The target is a DUF1659 domain-containing protein from Acetobacterium.

Target sequence: MALTTNPLGKKMQLRSNHGMVGGKEKITARTYNDVRAAATDQDIYDVAQIIAGLQQPTLEEVIKHDLSLLLSV

Starting minibinder: MTVEQLKALLKALAKEDDEDGESDGDFDVSGLSSDAVLKIYRAFKGLKKIMPPGASLKKMKAALRDIAEDDPELKEVVKKVLS

The predicted pose of the binder on its target:
Amino acid sequence: MALTTNPLGKKMQLRSNHGMVGGKEKITARTYNDVRAAATDQDIYDVAQIIAGLQQPTLEEVIKHDLSLLLSV
Amino acid sequence: MTVEQLKALLKALAKEDDEDGESDGDFDVSGLSSDAVLKIYRAFKGLKKIMPPGASLKKMKAALRDIAEDDPELKEVVKKVLS
């Protein structure tokens, strides 16, 4: 009996800084679901940079979520 | 290139599933007349590259709307293309 790990896919989260709103920095996070498991970190980052060029807030962080299924078989 | 041409191009790109290694095939975007239109096209190609094969056009449209939310010029272009 062995434990297996099956990739389910990835998400990327872009965190953007809108500057000072009401005396505090306004940070928003937008999560893009349905990133294929085979997408490389470079692919994800490249797309995040393209998206950053379309938005007005400054992109501060790109966070990858890597999802896997754990099965005992 | 007009908004209608971009809309047709995006629909065609969403239907291309597996052979996305190099070029877009039949579509040439070098003649796009608006920087906003070109930016939208580039974002769509990027999303298509990282999304699963056969990802629905609806999901790609939603991502583009979210991306363009903060820029009124881009928002108007996306609104026309995706309506």

None of these binders has been made or tested, so every structure and outcome is a prediction.

## Candidate 1: Position 50

I'd call Ile50→Val a loser for predicted binding to the target. The change removes one carbon from a hydrophobic side chain in the binder's helix 2. Neither the starting design nor this candidate can be placed reliably on the target, so contacts cannot explain the loss. The starting design remains the parent, the best design so far, on which the next change is made.

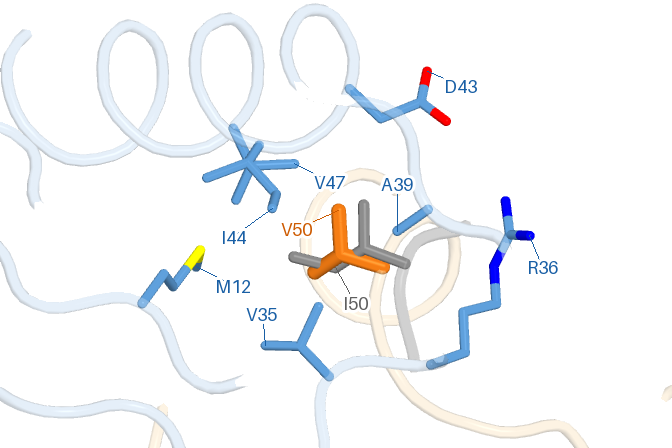
Ile50→Val, with the old side chain in gray, the new one in orange, and target residues including Met12, Val35 and Val47 in blue. The close-ups each come from a single predicted structure, whose polar contacts are dashed; the description keeps to bonds found in a majority of the models.

## Candidate 2: Positions 50, 66 and 71

Modeling suggests that, with Ile50→Tyr + Asp66→Trp + Asp71→Leu, the binder loses affinity. Helices 2 and 3 each receive a large aromatic group, and a loop trades an acid for a hydrophobic residue. The binding geometry is still uncertain, and no single change can be blamed. We keep the parent.

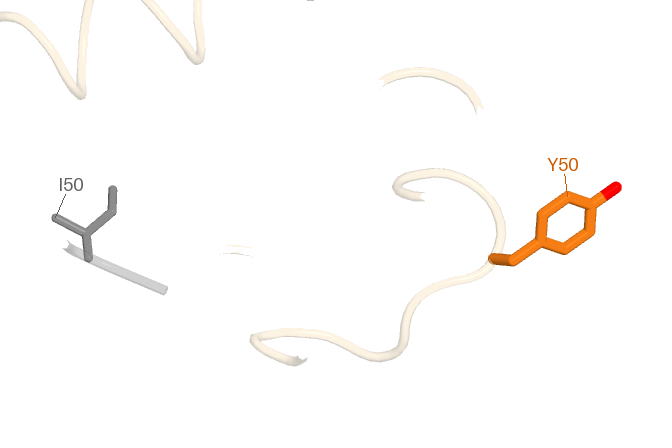
Ile50→Tyr, with the old binder superimposed on the new pose and no target residue near enough to draw.

## Candidate 3: Position 51

Flag on Met51→Asp: a predicted affinity loss. A flexible, nonpolar side chain in helix 2 becomes short and charged. Such a swap is costly wherever the side chain must be buried, but without a dependable complex we cannot tell whether that applies here. The binder keeps Met51.

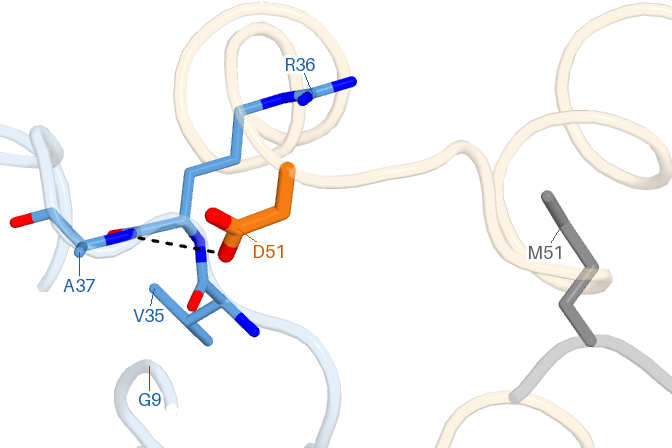
Met51→Asp near target Gly9, Val35, Arg36 and Ala37, with the old binder overlaid on the new pose.

## Candidate 4: Position 71

Asp71→Met appears to have little effect on predicted binding. Replacing a negative charge in this binder loop with a nonpolar side chain leaves the docking as uncertain as before, and the change is not carried forward.

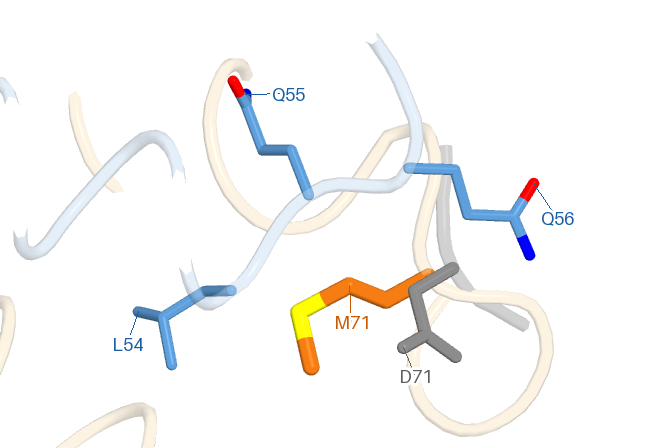
Asp71→Met beside target Leu54, Gln55 and Gln56.

## Candidate 5: Position 72

I'd call Pro72→Ser neutral for predicted binding. Serine allows the same loop more backbone freedom than proline and adds a hydroxyl, yet no well-defined binding mode emerges. The parent stands.

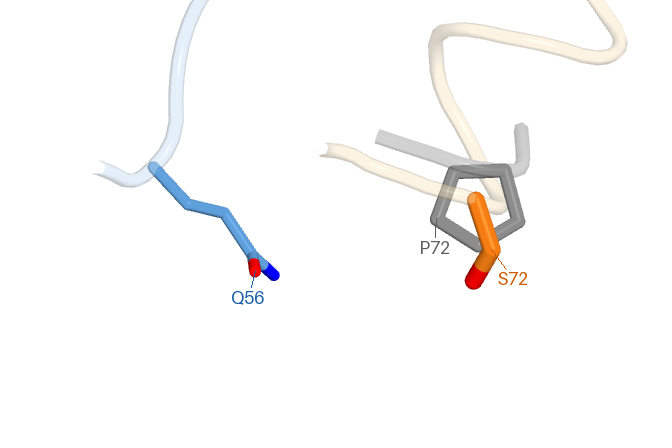
Pro72→Ser with target Gln56.

## Candidate 6: Position 49

Modeling suggests that, after Lys49→Arg, the binder's affinity stays about the same. This helix 2 swap preserves a long, positively charged side chain, which may be why it matters little, although there are no trustworthy contacts to compare. The binder keeps Lys49.

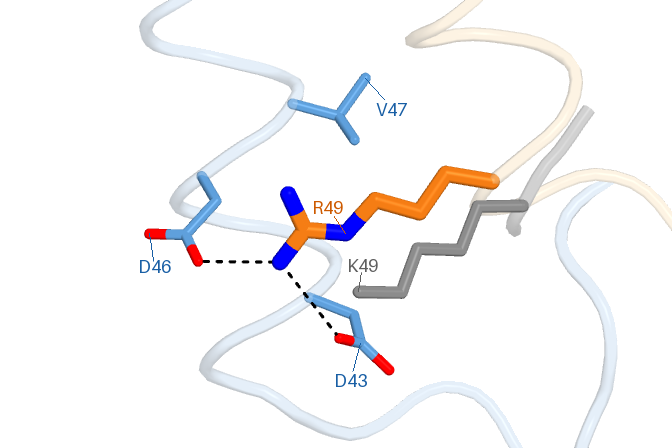
Lys49→Arg alongside target Asp43, Asp46 and Val47.

## Candidate 7: Positions 63 and 67

Flag on Ala63→Ile + Ile67→His: a predicted affinity gain. For the first time, the binder takes up a well-defined position on the target. The two residues lie about one turn apart on helix 3. Binder Ile63 rests against target Tyr32, while binder His67 contacts target Tyr32 and Ile51 and forms hydrogen bonds to target Tyr32 and Gln55.

Isoleucine offers the tyrosine more nonpolar surface than alanine can. Histidine combines a flat ring with nitrogens that donate or accept hydrogen bonds, which plausibly suits this partly polar patch. The changes arrive together, so the credit belongs to the pair, and this candidate becomes the parent.

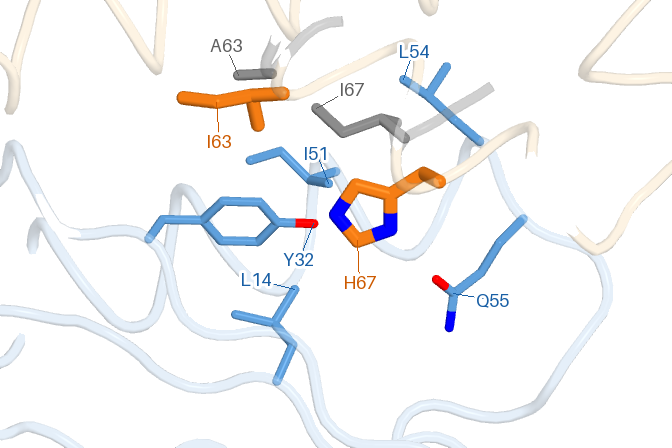
Ala63→Ile + Ile67→His among target Leu14, Tyr32, Ile51, Leu54 and Gln55.

## Candidate 8: Position 46

Gly46→Ala appears to improve predicted binding. In helix 2, glycine only grazes target Val47, whereas alanine sits against both Val47 and Ile50 of the target helix. Elsewhere, binder Ile40 reaches target Leu54, binder Asp66 meets target Arg30, and binder His67 gains a hydrogen bond between its backbone and that of target Gln55.

The added methyl group probably fills a small hydrophobic gap. Alanine also favors a helix more than glycine does, so it may steady this face of the binder. Ala46 joins the parent.

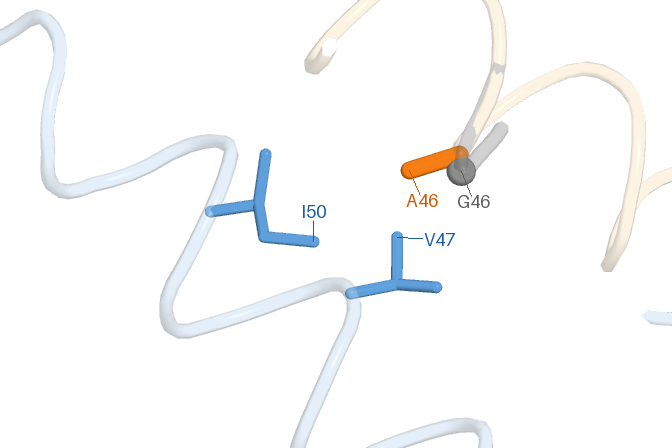
Gly46→Ala facing target Val47 and Ile50.

## Candidate 9: Position 70

I'd call Asp70→Ala a winner for predicted binding. The aspartate in helix 3 lies against target Gln56, and the alanine hardly reaches it. Other contacts shift: binder Ile50 picks up target Val35, binder Leu64 meets target Leu54, and binder Asp71 now contacts target Gln56. Meanwhile, binder Ala43 and His67 leave target Leu54, and His67 loses its backbone hydrogen bond to target Gln55.

A residue can touch the target without being the best choice for its position. One reading is that the carboxylate is costly to pull out of water here, and that removing it lets the helices settle better. Ala70 is carried forward.

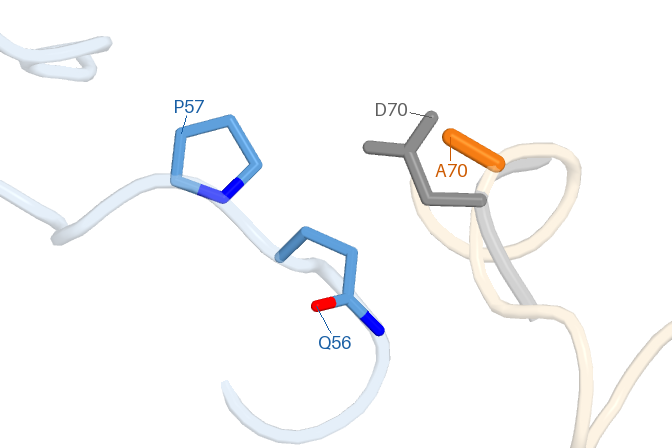
Asp70→Ala next to target Gln56 and Pro57.

## Candidate 10: Position 67

Modeling suggests that, with His67→Ser, the binder loses a great deal of affinity. The parent's histidine nestles among target Leu14, Tyr32 and Ile51 and hydrogen-bonds to target Tyr32 and Gln55. Serine replaces all of this with a contact to target Leu54.

The effects spread. Binder Asp66 loses its hydrogen bond to target Tyr32, binder Ala46 leaves target Ile50, and binder Leu64 leaves target Leu54. Closer contact between binder Ala70 and target Gln55 and Gln56 does not compensate. A hydrogen-bonding group alone seems insufficient at this site, which probably also needs the ring's reach and surface. His67 stays in the parent.

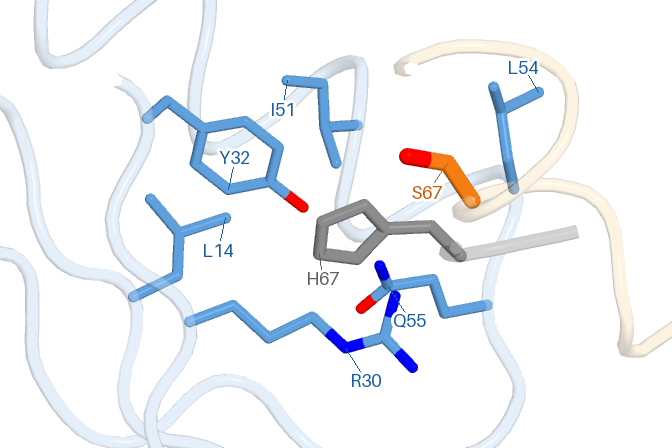
His67→Ser amid target Leu14, Arg30, Tyr32, Ile51, Leu54 and Gln55.

## Candidate 11: Position 66

Flag on Asp66→Glu: a large predicted affinity loss. Aspartate in helix 3 hydrogen-bonds to target Tyr32. Glutamate, longer by one methylene, instead lies along target Arg30 and forms a salt bridge with it. Binder Leu64, His67 and Asp71 also lose their contacts with target Leu54, Leu14 and Gln56, respectively.

A new salt bridge does not guarantee a better interface. The shorter acid likely has the length needed to engage the tyrosine while leaving its neighbors seated. We keep Asp66.

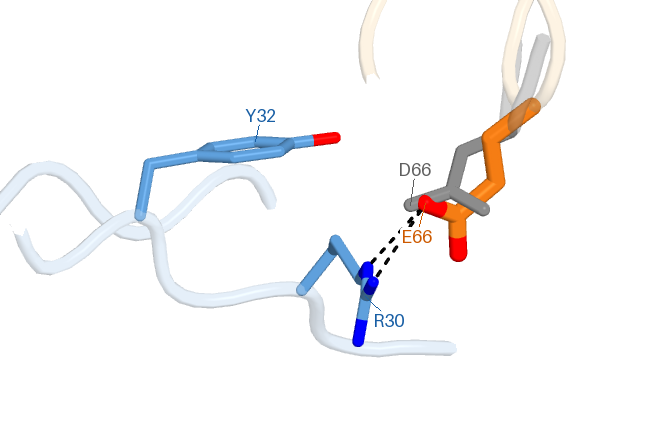
Asp66→Glu with target Arg30 and Tyr32.

## Candidate 12: Position 50

Ile50→Gly appears to impair predicted binding severely. In the parent, this helix 2 isoleucine is surrounded by target Met12, Val35, Ala39, Asp43 and Val47, and its backbone hydrogen-bonds to the backbone of target Arg36. With glycine, the binder can no longer be placed with confidence.

Glycine could in principle make the same backbone bond, but it has no side chain to fill this largely hydrophobic pocket and is much more flexible. We can infer that binder Ile50 is an anchor. That would also fit the loss with the smaller valine in candidate 1. The parent is unchanged.

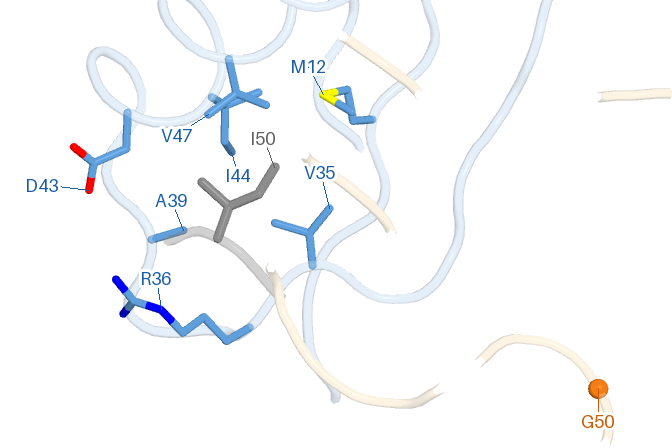
Ile50→Gly, with the candidate overlaid on the parent's pose, among target residues including Met12, Val35, Arg36 and Val47.

## Candidate 13: Positions 39 and 64

I'd call Lys39→Val + Leu64→Ile a loser for predicted binding. The direct contacts look much the same: binder residue 39 in helix 2 only brushes target Leu54 either way, and binder residue 64 in helix 3 stays against it. Binder His67 gains contact with that leucine, but binder Ile40 loses it, and binder Asp71 leaves target Gln56.

These shifts offer no clear explanation. Both new residues branch at the beta carbon, which helices tend to disfavor, but we cannot separate their effects. Neither is kept.

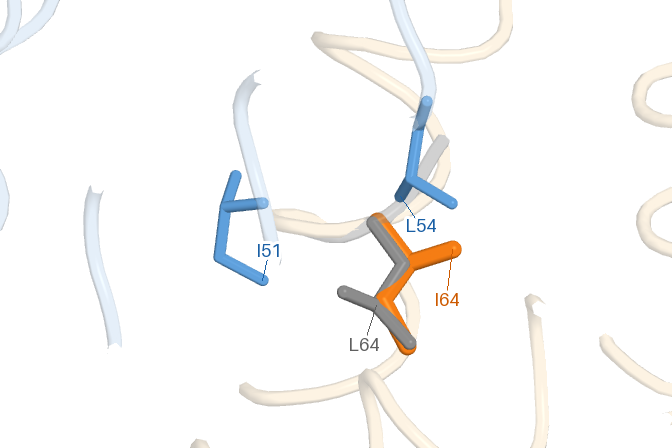
Leu64→Ile near target Ile51 and Leu54.

## Candidate 14: Positions 46, 50 and 67

Modeling suggests that, with Ala46→Lys + Ile50→Val + His67→Ile, the binder's affinity falls sharply. No reliable complex remains. Lysine brings length and charge to the spot where alanine meets target Val47 and Ile50. Valine shortens the anchor beside target Met12 and Val35, and isoleucine cannot reproduce histidine's hydrogen bonds to target Tyr32 and Gln55.

Each change could plausibly hurt, although this candidate cannot tell us how much each contributes. All three are discarded.

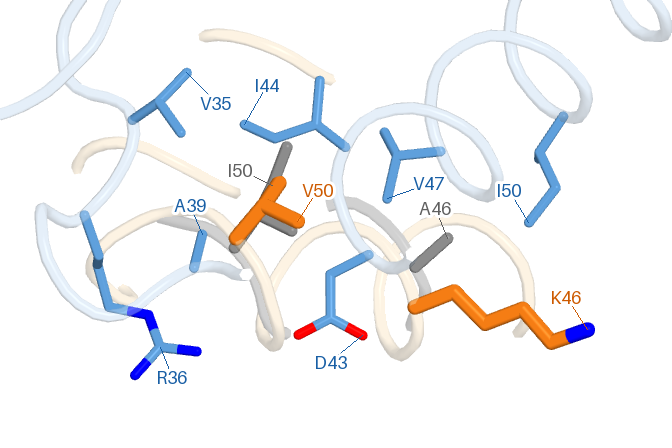
Ala46→Lys + Ile50→Val with target residues including Val35, Asp43, Val47 and Ile50.

## Candidate 15: Position 70

Flag on Ala70→Thr: a predicted affinity gain. Where alanine only skims target Gln56, threonine hydrogen-bonds to that residue's backbone and leans against target Pro57. Binder Asp71 gives up its contact with target Gln56.

Threonine carries both a hydroxyl and a methyl group, a reasonable match for a loop presenting polar backbone beside a proline ring. The order at this position is threonine, then alanine, then aspartate, which suggests that polarity is welcome here when it comes without a negative charge. Thr70 enters the parent.

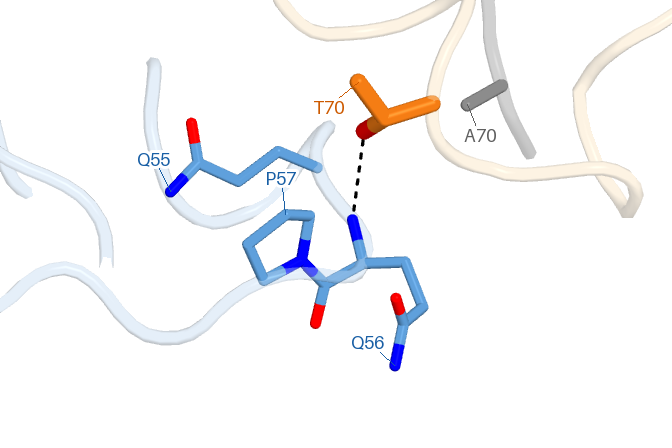
Ala70→Thr beside target Gln55, Gln56 and Pro57.

## Candidate 16: Positions 22, 47 and 52

Glu22→Asp + Leu47→Ile + Pro52→Gly appears to weaken predicted binding greatly. Binder loop residue 22 has no consistent contact with the target in either form, and residue 47 in helix 2 touches target Ile51 in both. In another binder loop, Pro52 rests on target Asp34, whereas glycine only grazes target Arg36.

Binder Met51 and Ile63 gain contacts with target Val35 and Ile51, respectively, and binder Lys59 hydrogen-bonds to the backbone of target Asn33. However, binder Ile40 leaves target Leu54, and the salt bridge between binder Lys49 and target Asp43 breaks. Those losses may matter, but the contacts do not identify which change is responsible. The parent stands.

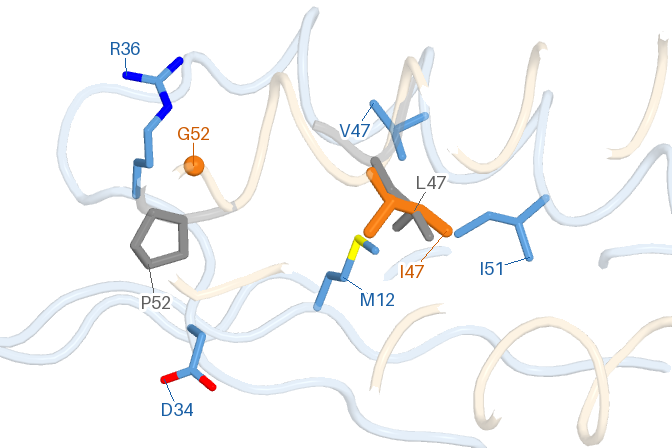
Leu47→Ile + Pro52→Gly with target Met12, Asp34, Arg36, Val47 and Ile51.

## Candidate 17: Positions 23, 52 and 55

I'd call Ser23→Asp + Pro52→Gly + Ala55→Val a winner for predicted binding. All three lie in binder loops, and residues 23 and 55 make no lasting target contact before or after. The change at 52 again trades packing against target Asp34 for a glancing touch on target Arg36, and binder Met51 again reaches target Val35.

A more flexible loop may let the methionine settle in. Yet candidate 16 shares both the glycine and that contact, so they cannot explain the gain by themselves, and the accompanying changes evidently matter. All three are kept.

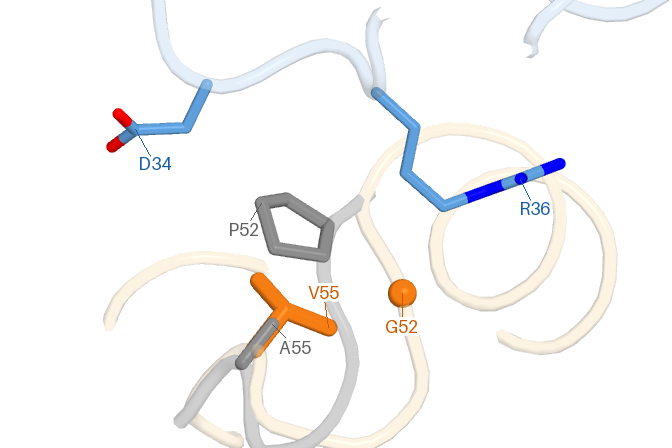
Pro52→Gly + Ala55→Val with target Asp34 and Arg36.

## What the predictions favor

Candidate 17 is the best design overall, with far better predicted binding than the start. It carries Ser23→Asp + Gly46→Ala + Pro52→Gly + Ala55→Val + Ala63→Ile + Ile67→His + Asp70→Thr, and its interface is modeled with confidence.

Final sequence: MTVEQLKALLKALAKEDDEDGEDDGDFDVSGLSSDAVLKIYRAFKALKKIMGPGVSLKKMKAILRDHAETDPELKEVVKKVLS

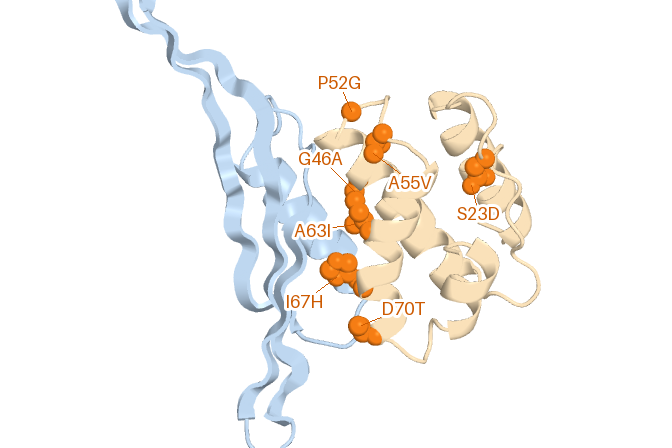
The whole final complex, with the target in pale blue, the binder in pale orange, and side chains that differ from the start as orange spheres.

The predictions favor a binder with an anchor on each of two helices. On helix 2, Ile50 fills the pocket around target Met12, Val35 and Val47. A small, nonpolar Ala46 fits against the target helix, binder Met51 covers target Val35, and a positive charge at binder position 49 pairs with target Asp43.

On helix 3, His67 supplies both ring packing and hydrogen bonds around target Tyr32 and Gln55. The binder's hydrophobic Ile63 and short, acidic Asp66 engage the same tyrosine, while its neutral, polar Thr70 meets the target loop at Gln56 and Pro57. Binder Lys39, Ile40, Leu64 and Leu74 gather around target Leu54, and binder Lys59 forms a salt bridge with target Asp34.

The predictions disfavor shrinking either anchor, leaving glycine at binder position 46, placing aspartate at 51 or 70, or lengthening the acid at 66. Lysine at 46, valine at 39 and isoleucine at 47 or 64 also warrant caution, although each appears only in combination with other changes.